The target is a DUF1540 domain-containing protein from Eubacteriales, and the sequence used here may be just one domain of it. The site of interest consists mostly of loops, with a little strand and helix, and mixes aromatic, acidic and small polar side chains.

Target sequence: MSNPISCSATSCTYNKVGACYASGIKVDGKSADTTCETTCSTYENKESSSFSNSVQDSTVAQTSSISCAATNCKYNHSGDCNADSIHINMDDASCETFVTK

The binder is a nanobody, with three variable loops (CDR1, CDR2 and CDR3) on a supporting framework.

Starting sequence: QVQLVESGGGLVQAGGSLRLSCAASGFTFSVWRMEWYRQAPGKEREGVAAIYWDGHGTRYADSVKGRFTISRDNAKNTVYLQMNSLKPEDTAVYYCNVPLNKGPRYYINYWGQGTQVTVSA

A model of the two together, with the target as the first chain:
Amino acid sequence: MSNPISCSATSCTYNKVGACYASGIKVDGKSADTTCETTCSTYENKESSSFSNSVQDSTVAQTSSISCAATNCKYNHSGDCNADSIHINMDDASCETFVTK
Amino acid sequence: QVQLVESGGGLVQAGGSLRLSCAASGFTFSVWRMEWYRQAPGKEREGVAAIYWDGHGTRYADSVKGRFTISRDNAKNTVYLQMNSLKPEDTAVYYCNVPLNKGPRYYINYWGQGTQVTVSA
């Protein structure tokens, strides 16, 4: 069953109507203890990029395509995300699904 | 204490080649996009090339496409710029950059000190 990545960061070049069209996402937060200490490092602002073209996938990125450096998250298993669904928030592009072990 | 240290610049004749390196530390290198910029005297800094986290997905300015190749080695925390068929207009200080932003609210670009590339006619 497919589990699309949900994202409220509509300023991101990969965001189309709350869905992510990157080929996958990376989440940083190596020492994170809270959601706000995580961030989607794939985020790229449409207006501030020095390169106007972004590589976009034709299909919505799935939770299976997440690589996450936040090793303190209970869903992180060897850098992969095992959560059934995730949400990236608007303000910080942080992972709202993050939960400490 | 993000650090970016460029090396490999120098003086080269037109048509020659140079390979720039940027050693990175202080952040999770393998999950961030890395970029090369350059600035010639009296001009604004301009983007040259970008590379995504696993070596897939590269971007190049039109003026260098086909001549420059960006690559990265995540095991060594290093990004490279191979510059071939150099022209005098490629003369500039070249900067390594990582845009460690947190979505739309918080934008921090970290820059190296730069390495001078001079291409003689």

All structures and binding outcomes here are computed, so experiments might tell a different story. Each design adds mutations to the best binder so far, called the working design.

The first design is Pro104Val, in CDR3, and its predicted binding versus the starting sequence is about equivalent. Valine keeps a small hydrophobic side chain while releasing proline's constraint on the backbone. Neither version can be placed reliably on the target, so there are no contacts to compare. The starting sequence remains the working design.

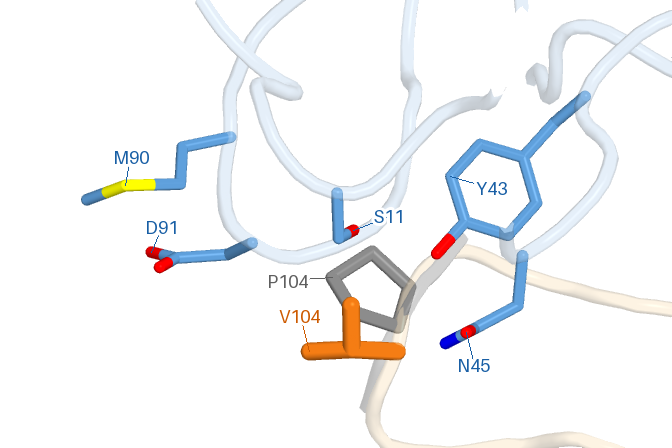
Pro104Val, with the old side chain in gray, the new one in orange, and target residues including Tyr43, Met90 and Asp91 in blue. The close-ups each come from a single predicted structure, whose polar contacts are dashed; the discussion ignores those that don't recur across predictions.

Next comes Thr28Asp/Gly47Leu/Tyr52Asp/Tyr107His, and modelled binding drops. It puts acids into CDR1 and CDR2, adds bulk at framework position 47 and changes a CDR3 ring. With no dependable pose before or after, the loss has no structural explanation.

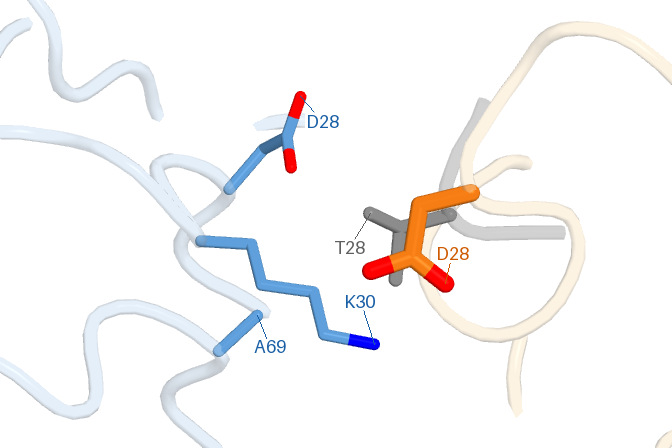
Thr28Asp, shown with target Asp28, Lys30 and Ala69.

In terms of predicted binding, Val31Ile/Gly47Asp/Lys102Thr/Tyr107Asp makes the binder inferior to the working design. Besides enlarging a CDR1 side chain, it removes a positive charge from CDR3 and adds acids there and in the framework. That may suit an acidic site poorly, but the binder's placement is too uncertain to tell.

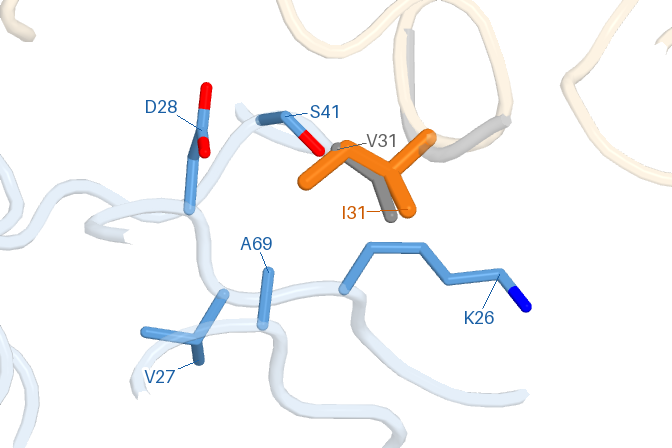
Val31Ile, shown with target Lys26, Asp28 and Ser41.

Think of Tyr52Gly/Gly103Ala/Arg105Ser/Tyr107Phe as a downgrade to predicted binding. CDR2 loses an aromatic ring, while CDR3 loses a flexible glycine, a positive charge and a phenolic hydroxyl. The binder still finds no settled position, and the effects of these mutations cannot be separated.

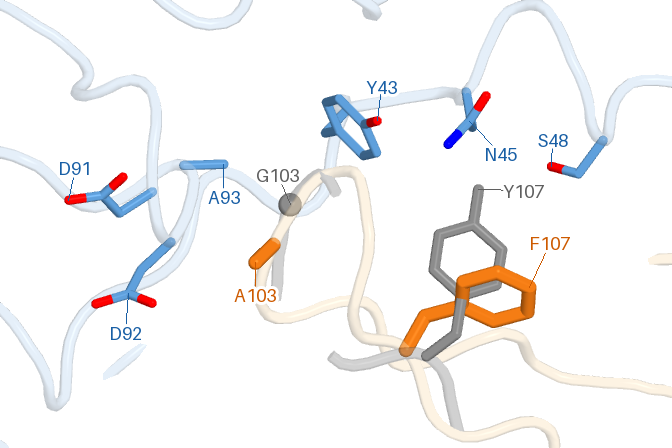
Gly103Ala and Tyr107Phe, shown with target Tyr43, Asn45, Ser48 and Asp92.

If Thr28Tyr were made, binding would be expected to stay about the same. A large aromatic side chain at this CDR1 position offers more surface to bury, yet no trustworthy interface emerges. The working design is still the starting sequence.

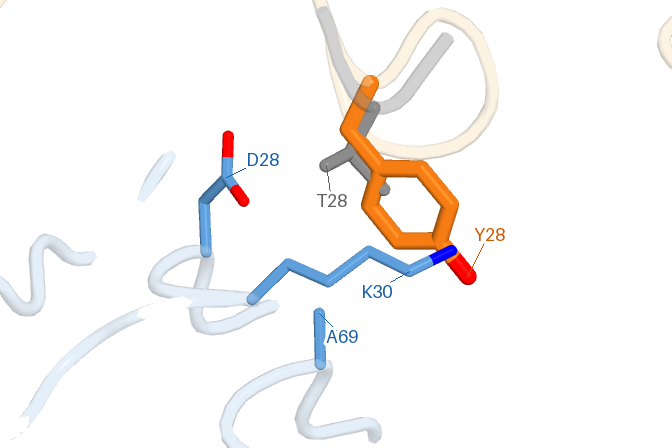
Thr28Tyr, shown with target Asp28, Lys30 and Ala69.

After Val48Tyr/Ala50Leu/Tyr52Glu/Pro99Arg, the binder is predicted to hold the target more tightly than the working design does. A credible pose now appears. In CDR2, Leu50 rests against target Phe51, a natural pairing of an aliphatic side chain with an aromatic ring, and framework Tyr48 grazes the same residue. Glu52, also in CDR2, hydrogen bonds to target Tyr14, although it sits near the like charge of target Glu44. In CDR3, Arg99 hydrogen bonds to target Ser48. No single mutation can take the credit, and all four are carried forward.

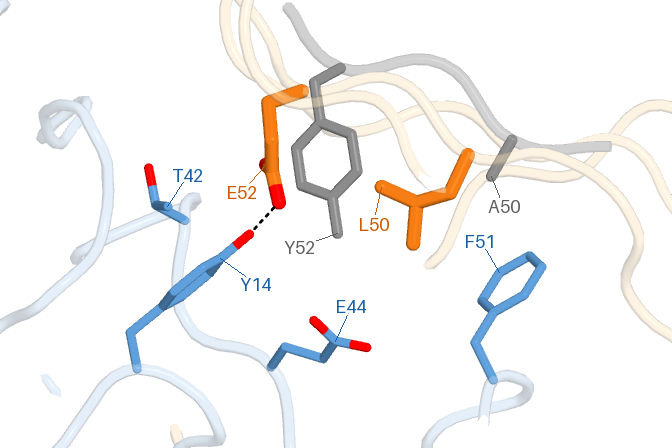
Tyr52Glu and Ala50Leu, shown with target Tyr14, Thr42, Glu44 and Phe51.

Gly103Arg, set against this working design, comes out weaker in predicted binding. The backbone of CDR3 Gly103 hydrogen bonds to the backbone of target Asp92, and with arginine the pose becomes uncertain. A positive charge might look attractive beside an aspartate, but such a close approach of main chains probably depends on glycine's small size or flexibility.

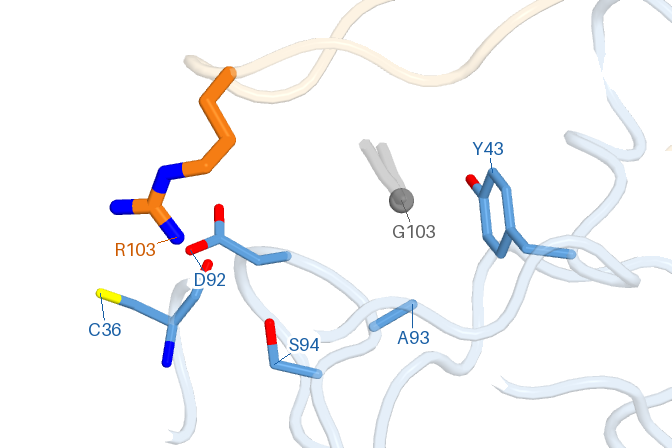
Gly103Arg laid onto the earlier design's pose, with target Cys36, Tyr43, Asp92 and Ser94.

With Leu100Lys, also in CDR3, modelled binding rises. Neither side chain makes a lasting contact with the target, and binder Pro104 even loses its packing against target Asp91, so the contacts do not explain the gain. Lysine may be more comfortable in solvent, or may complement the acidic site from a distance. Lys100 joins the working design.

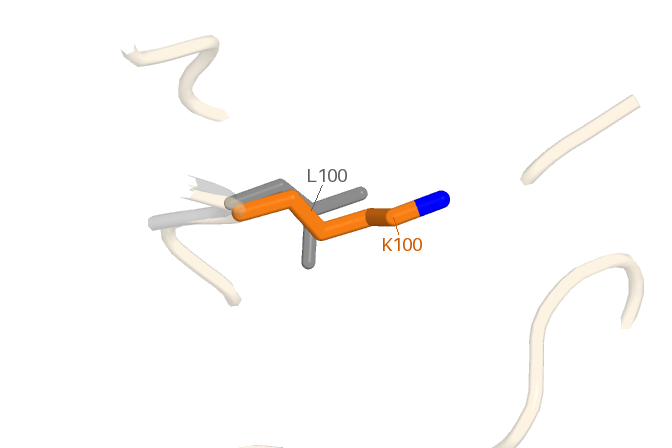
Leu100Lys, with no target residue close enough to be drawn.

As far as binding goes, Leu50Asp is predicted to leave the binder inferior to the working design. Aspartate still lies against target Phe51, but it replaces a hydrophobic surface with a negative charge near target Glu44. Binder Glu52 is no longer close to that acid, and binder Arg59 loses its hydrogen bond to target Tyr14. Repulsion and a poorer match to the ring are plausible causes.

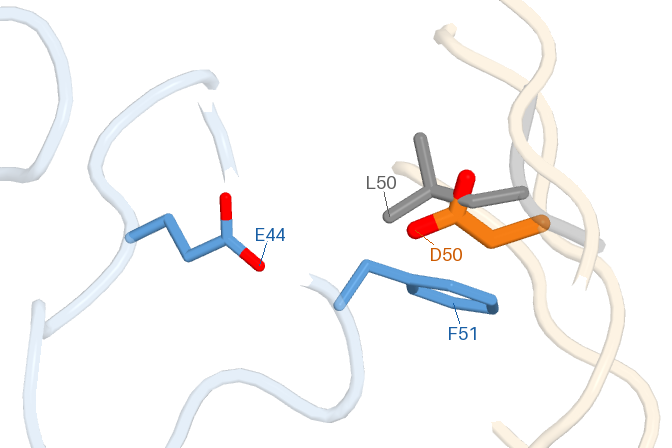
Leu50Asp, shown with target Glu44 and Phe51.

Regard Glu52Tyr, which restores the original CDR2 residue, as a large downgrade to computed binding. Locally it looks appealing, since tyrosine keeps the hydrogen bond to target Tyr14 and replaces the like-charge pairing with target Glu44 by another hydrogen bond. Elsewhere, binder Thr28 and Trp32 gain contacts with target Asp28. However, binder Trp53 comes away from target Ile25 and Ser67, and binder Arg59 loses its bond to target Tyr14. The larger ring seems to shift the interface at a net cost, which shows why a mutation must be judged beyond its immediate neighbors.

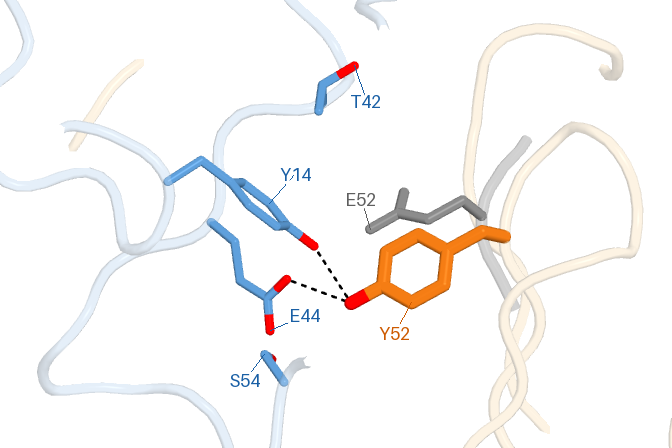
Glu52Tyr, shown with target Tyr14, Thr42, Glu44 and Ser54.

If Val31Asn/Leu50Phe/Pro104Lys/Arg105Leu were made, binding would be expected to suffer severely. Every replaced residue has a role in the working design. Val31 in CDR1 lies against target Lys26 and Asp28 and makes a backbone hydrogen bond to target Ser41. Leu50 meets target Phe51, Pro104 meets target Tyr43, and Arg105 forms a salt bridge with target Asp91. With all three loops altered, no reliable pose remains, and the blame cannot be divided.

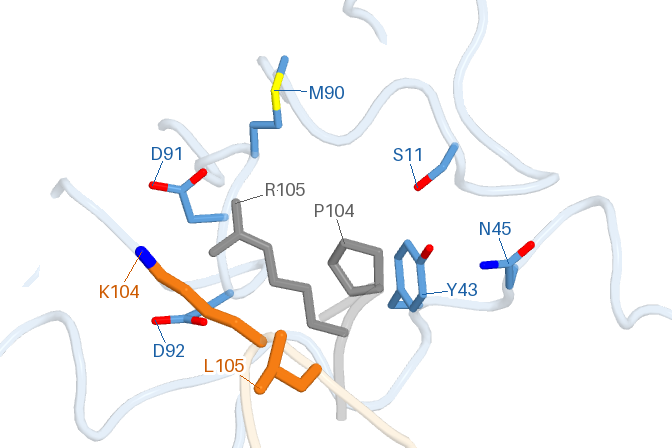
Pro104Lys and Arg105Leu laid onto the earlier design's pose, with target Tyr43, Met90, Asp91 and Asp92.

After Ser30Glu, in CDR1, the modelled binder holds on about as tightly as the working design. Serine has no consistent partner, and glutamate only brushes target Lys26. The charges are complementary, but so glancing an encounter probably offers little over contact with water. The mutation is not kept.

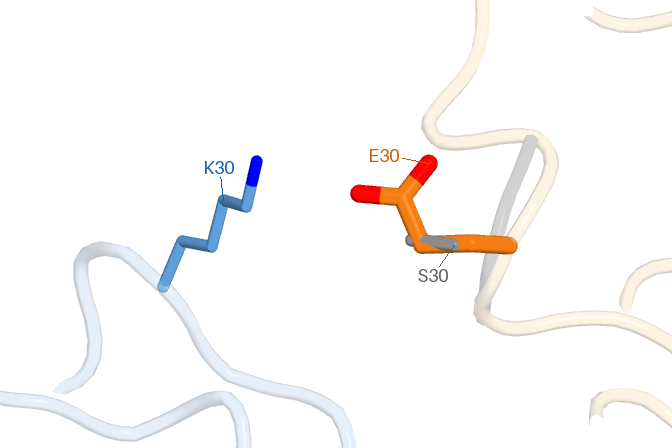
Ser30Glu, shown with target Lys30.

Tyr48His/Leu50Tyr/Pro104His/Arg105Glu versus the working design is far weaker in predicted binding, and its placement becomes unreliable. Two mutations alter residues facing target Phe51, and another removes the proline against target Tyr43. The fourth turns the salt-bridge partner of target Asp91 into an acid. That reversal is a reasonable suspect, though it is not tested alone.

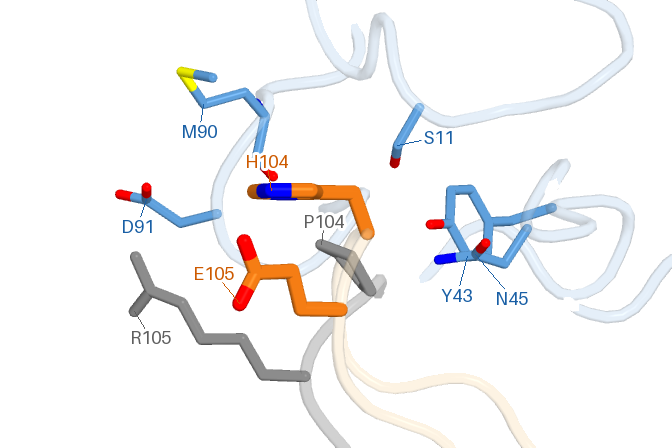
Pro104His and Arg105Glu, shown with target Tyr43, Asn45, Met90 and Asp91.

When Gly47Leu is tried alone in the framework, modelled binding drops sharply. Glycine only just reaches target Phe51, whereas leucine presses against target Ser50 and Phe51, and binder Arg33 gains a salt bridge with target Glu44. These added contacts do not account for the loss. One possibility is that glycine leaves room the target loop needs to sit comfortably.

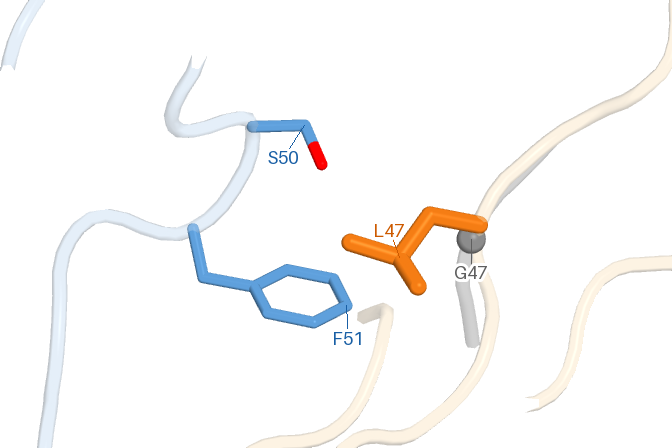
Gly47Leu, shown with target Ser50 and Phe51.

In terms of computed binding, Gly47Ser makes the binder inferior to the working design. Serine also meets target Phe51 more fully than glycine does, and binder Pro104 regains contact with target Asp91. The penalty is smaller than with leucine, which fits the idea that bulk here is costly. Gly47 stays.

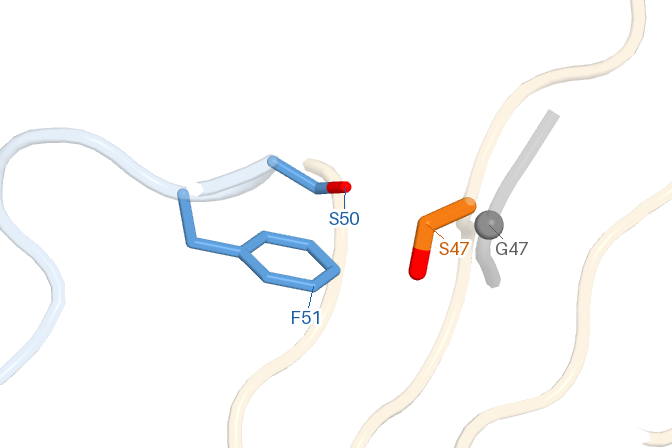
Gly47Ser, shown with target Ser50 and Phe51.

Think of Gly47Thr/Tyr48His/Arg99Tyr/Gly103Lys as a major downgrade to predicted binding, leaving no dependable pose. In the working design, framework Gly47 and Tyr48 lightly touch target Phe51, Arg99 now only skims target Ser48, and Gly103 bonds to the backbone of target Asp92. Replacing either glycine alone has already been unfavorable, so both are likely contributors, though the other mutations may matter too.

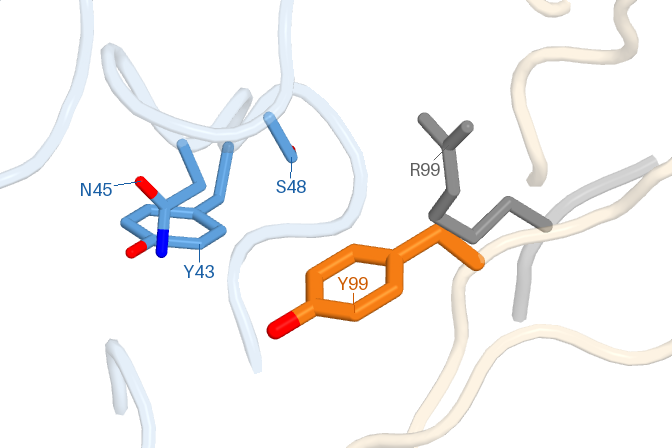
Arg99Tyr, shown with target Tyr43, Asn45 and Ser48.

If Asn101Val were made in CDR3, binding would be expected to improve. Both residues sit against target Tyr43, so the partner is unchanged. Valine presumably offers the ring a better hydrophobic surface and avoids the cost of stripping water from an amide. The mutation is kept.

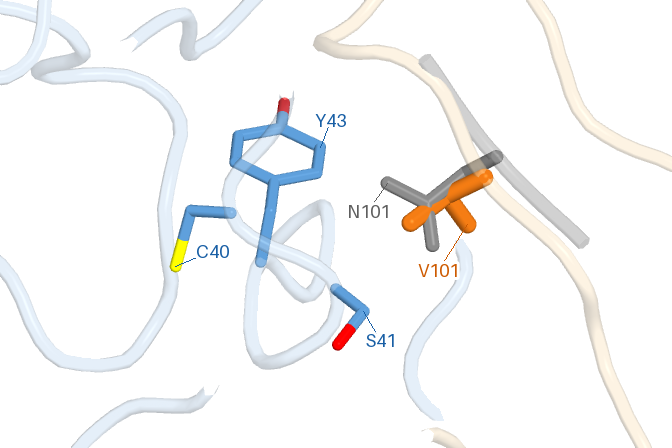
Asn101Val, shown with target Cys40, Ser41 and Tyr43.

The best design overall is therefore Val48Tyr/Ala50Leu/Tyr52Glu/Pro99Arg/Leu100Lys/Asn101Val. It is predicted to bind far better than the starting sequence, with moderate confidence in the modelled interface.

Final sequence: QVQLVESGGGLVQAGGSLRLSCAASGFTFSVWRMEWYRQAPGKEREGYALIEWDGHGTRYADSVKGRFTISRDNAKNTVYLQMNSLKPEDTAVYYCNVRKVKGPRYYINYWGQGTQVTVSA

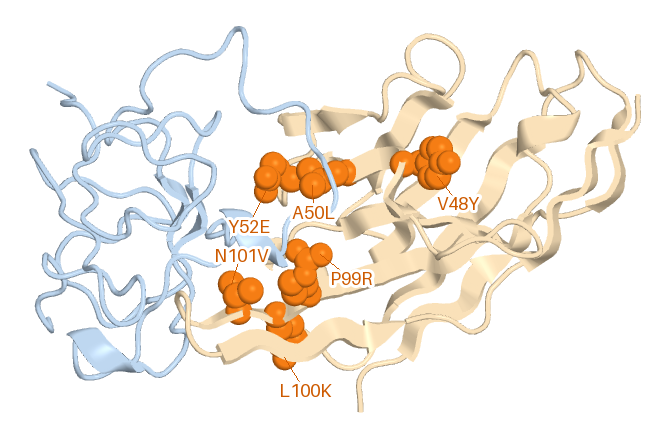
The whole final complex, with the target in pale blue, the binder in pale orange and the side chains that differ from the start as orange spheres.

The predictions favor a binder that meets this target's aromatic rings with moderately sized hydrophobic side chains: Leu50 against target Phe51, and Val101 and Pro104 against target Tyr43. Binder Trp53 covers target Gly24, Ile25, Lys26 and Ser67, while Val31 and Trp32 in CDR1 engage the area around target Ser41.

Polar contacts complete the interface. Binder Glu52, preferred over tyrosine, shares target Tyr14 with binder Arg59, which also forms a salt bridge with target Glu44. Binder Arg33 hydrogen bonds to the backbone of target Thr42, and binder Tyr37 to target Ser50. In CDR3, Lys102 and Arg105 both pair with target Asp92 in the final model, and the arginine also bonds to the backbone of target Asp91. Many of these residues are never mutated alone, so their importance is inferred from the structure. Lysine is favored over leucine at binder position 100, even without a direct partner.

The predictions argue against adding side chains at binder Gly47 or Gly103, placing an acid at position 50, or gaining local hydrogen bonds at the expense of the Trp53 and Arg59 contacts. More tentatively, they also discourage removing positive charge from CDR3 where it faces the target's acidic loop.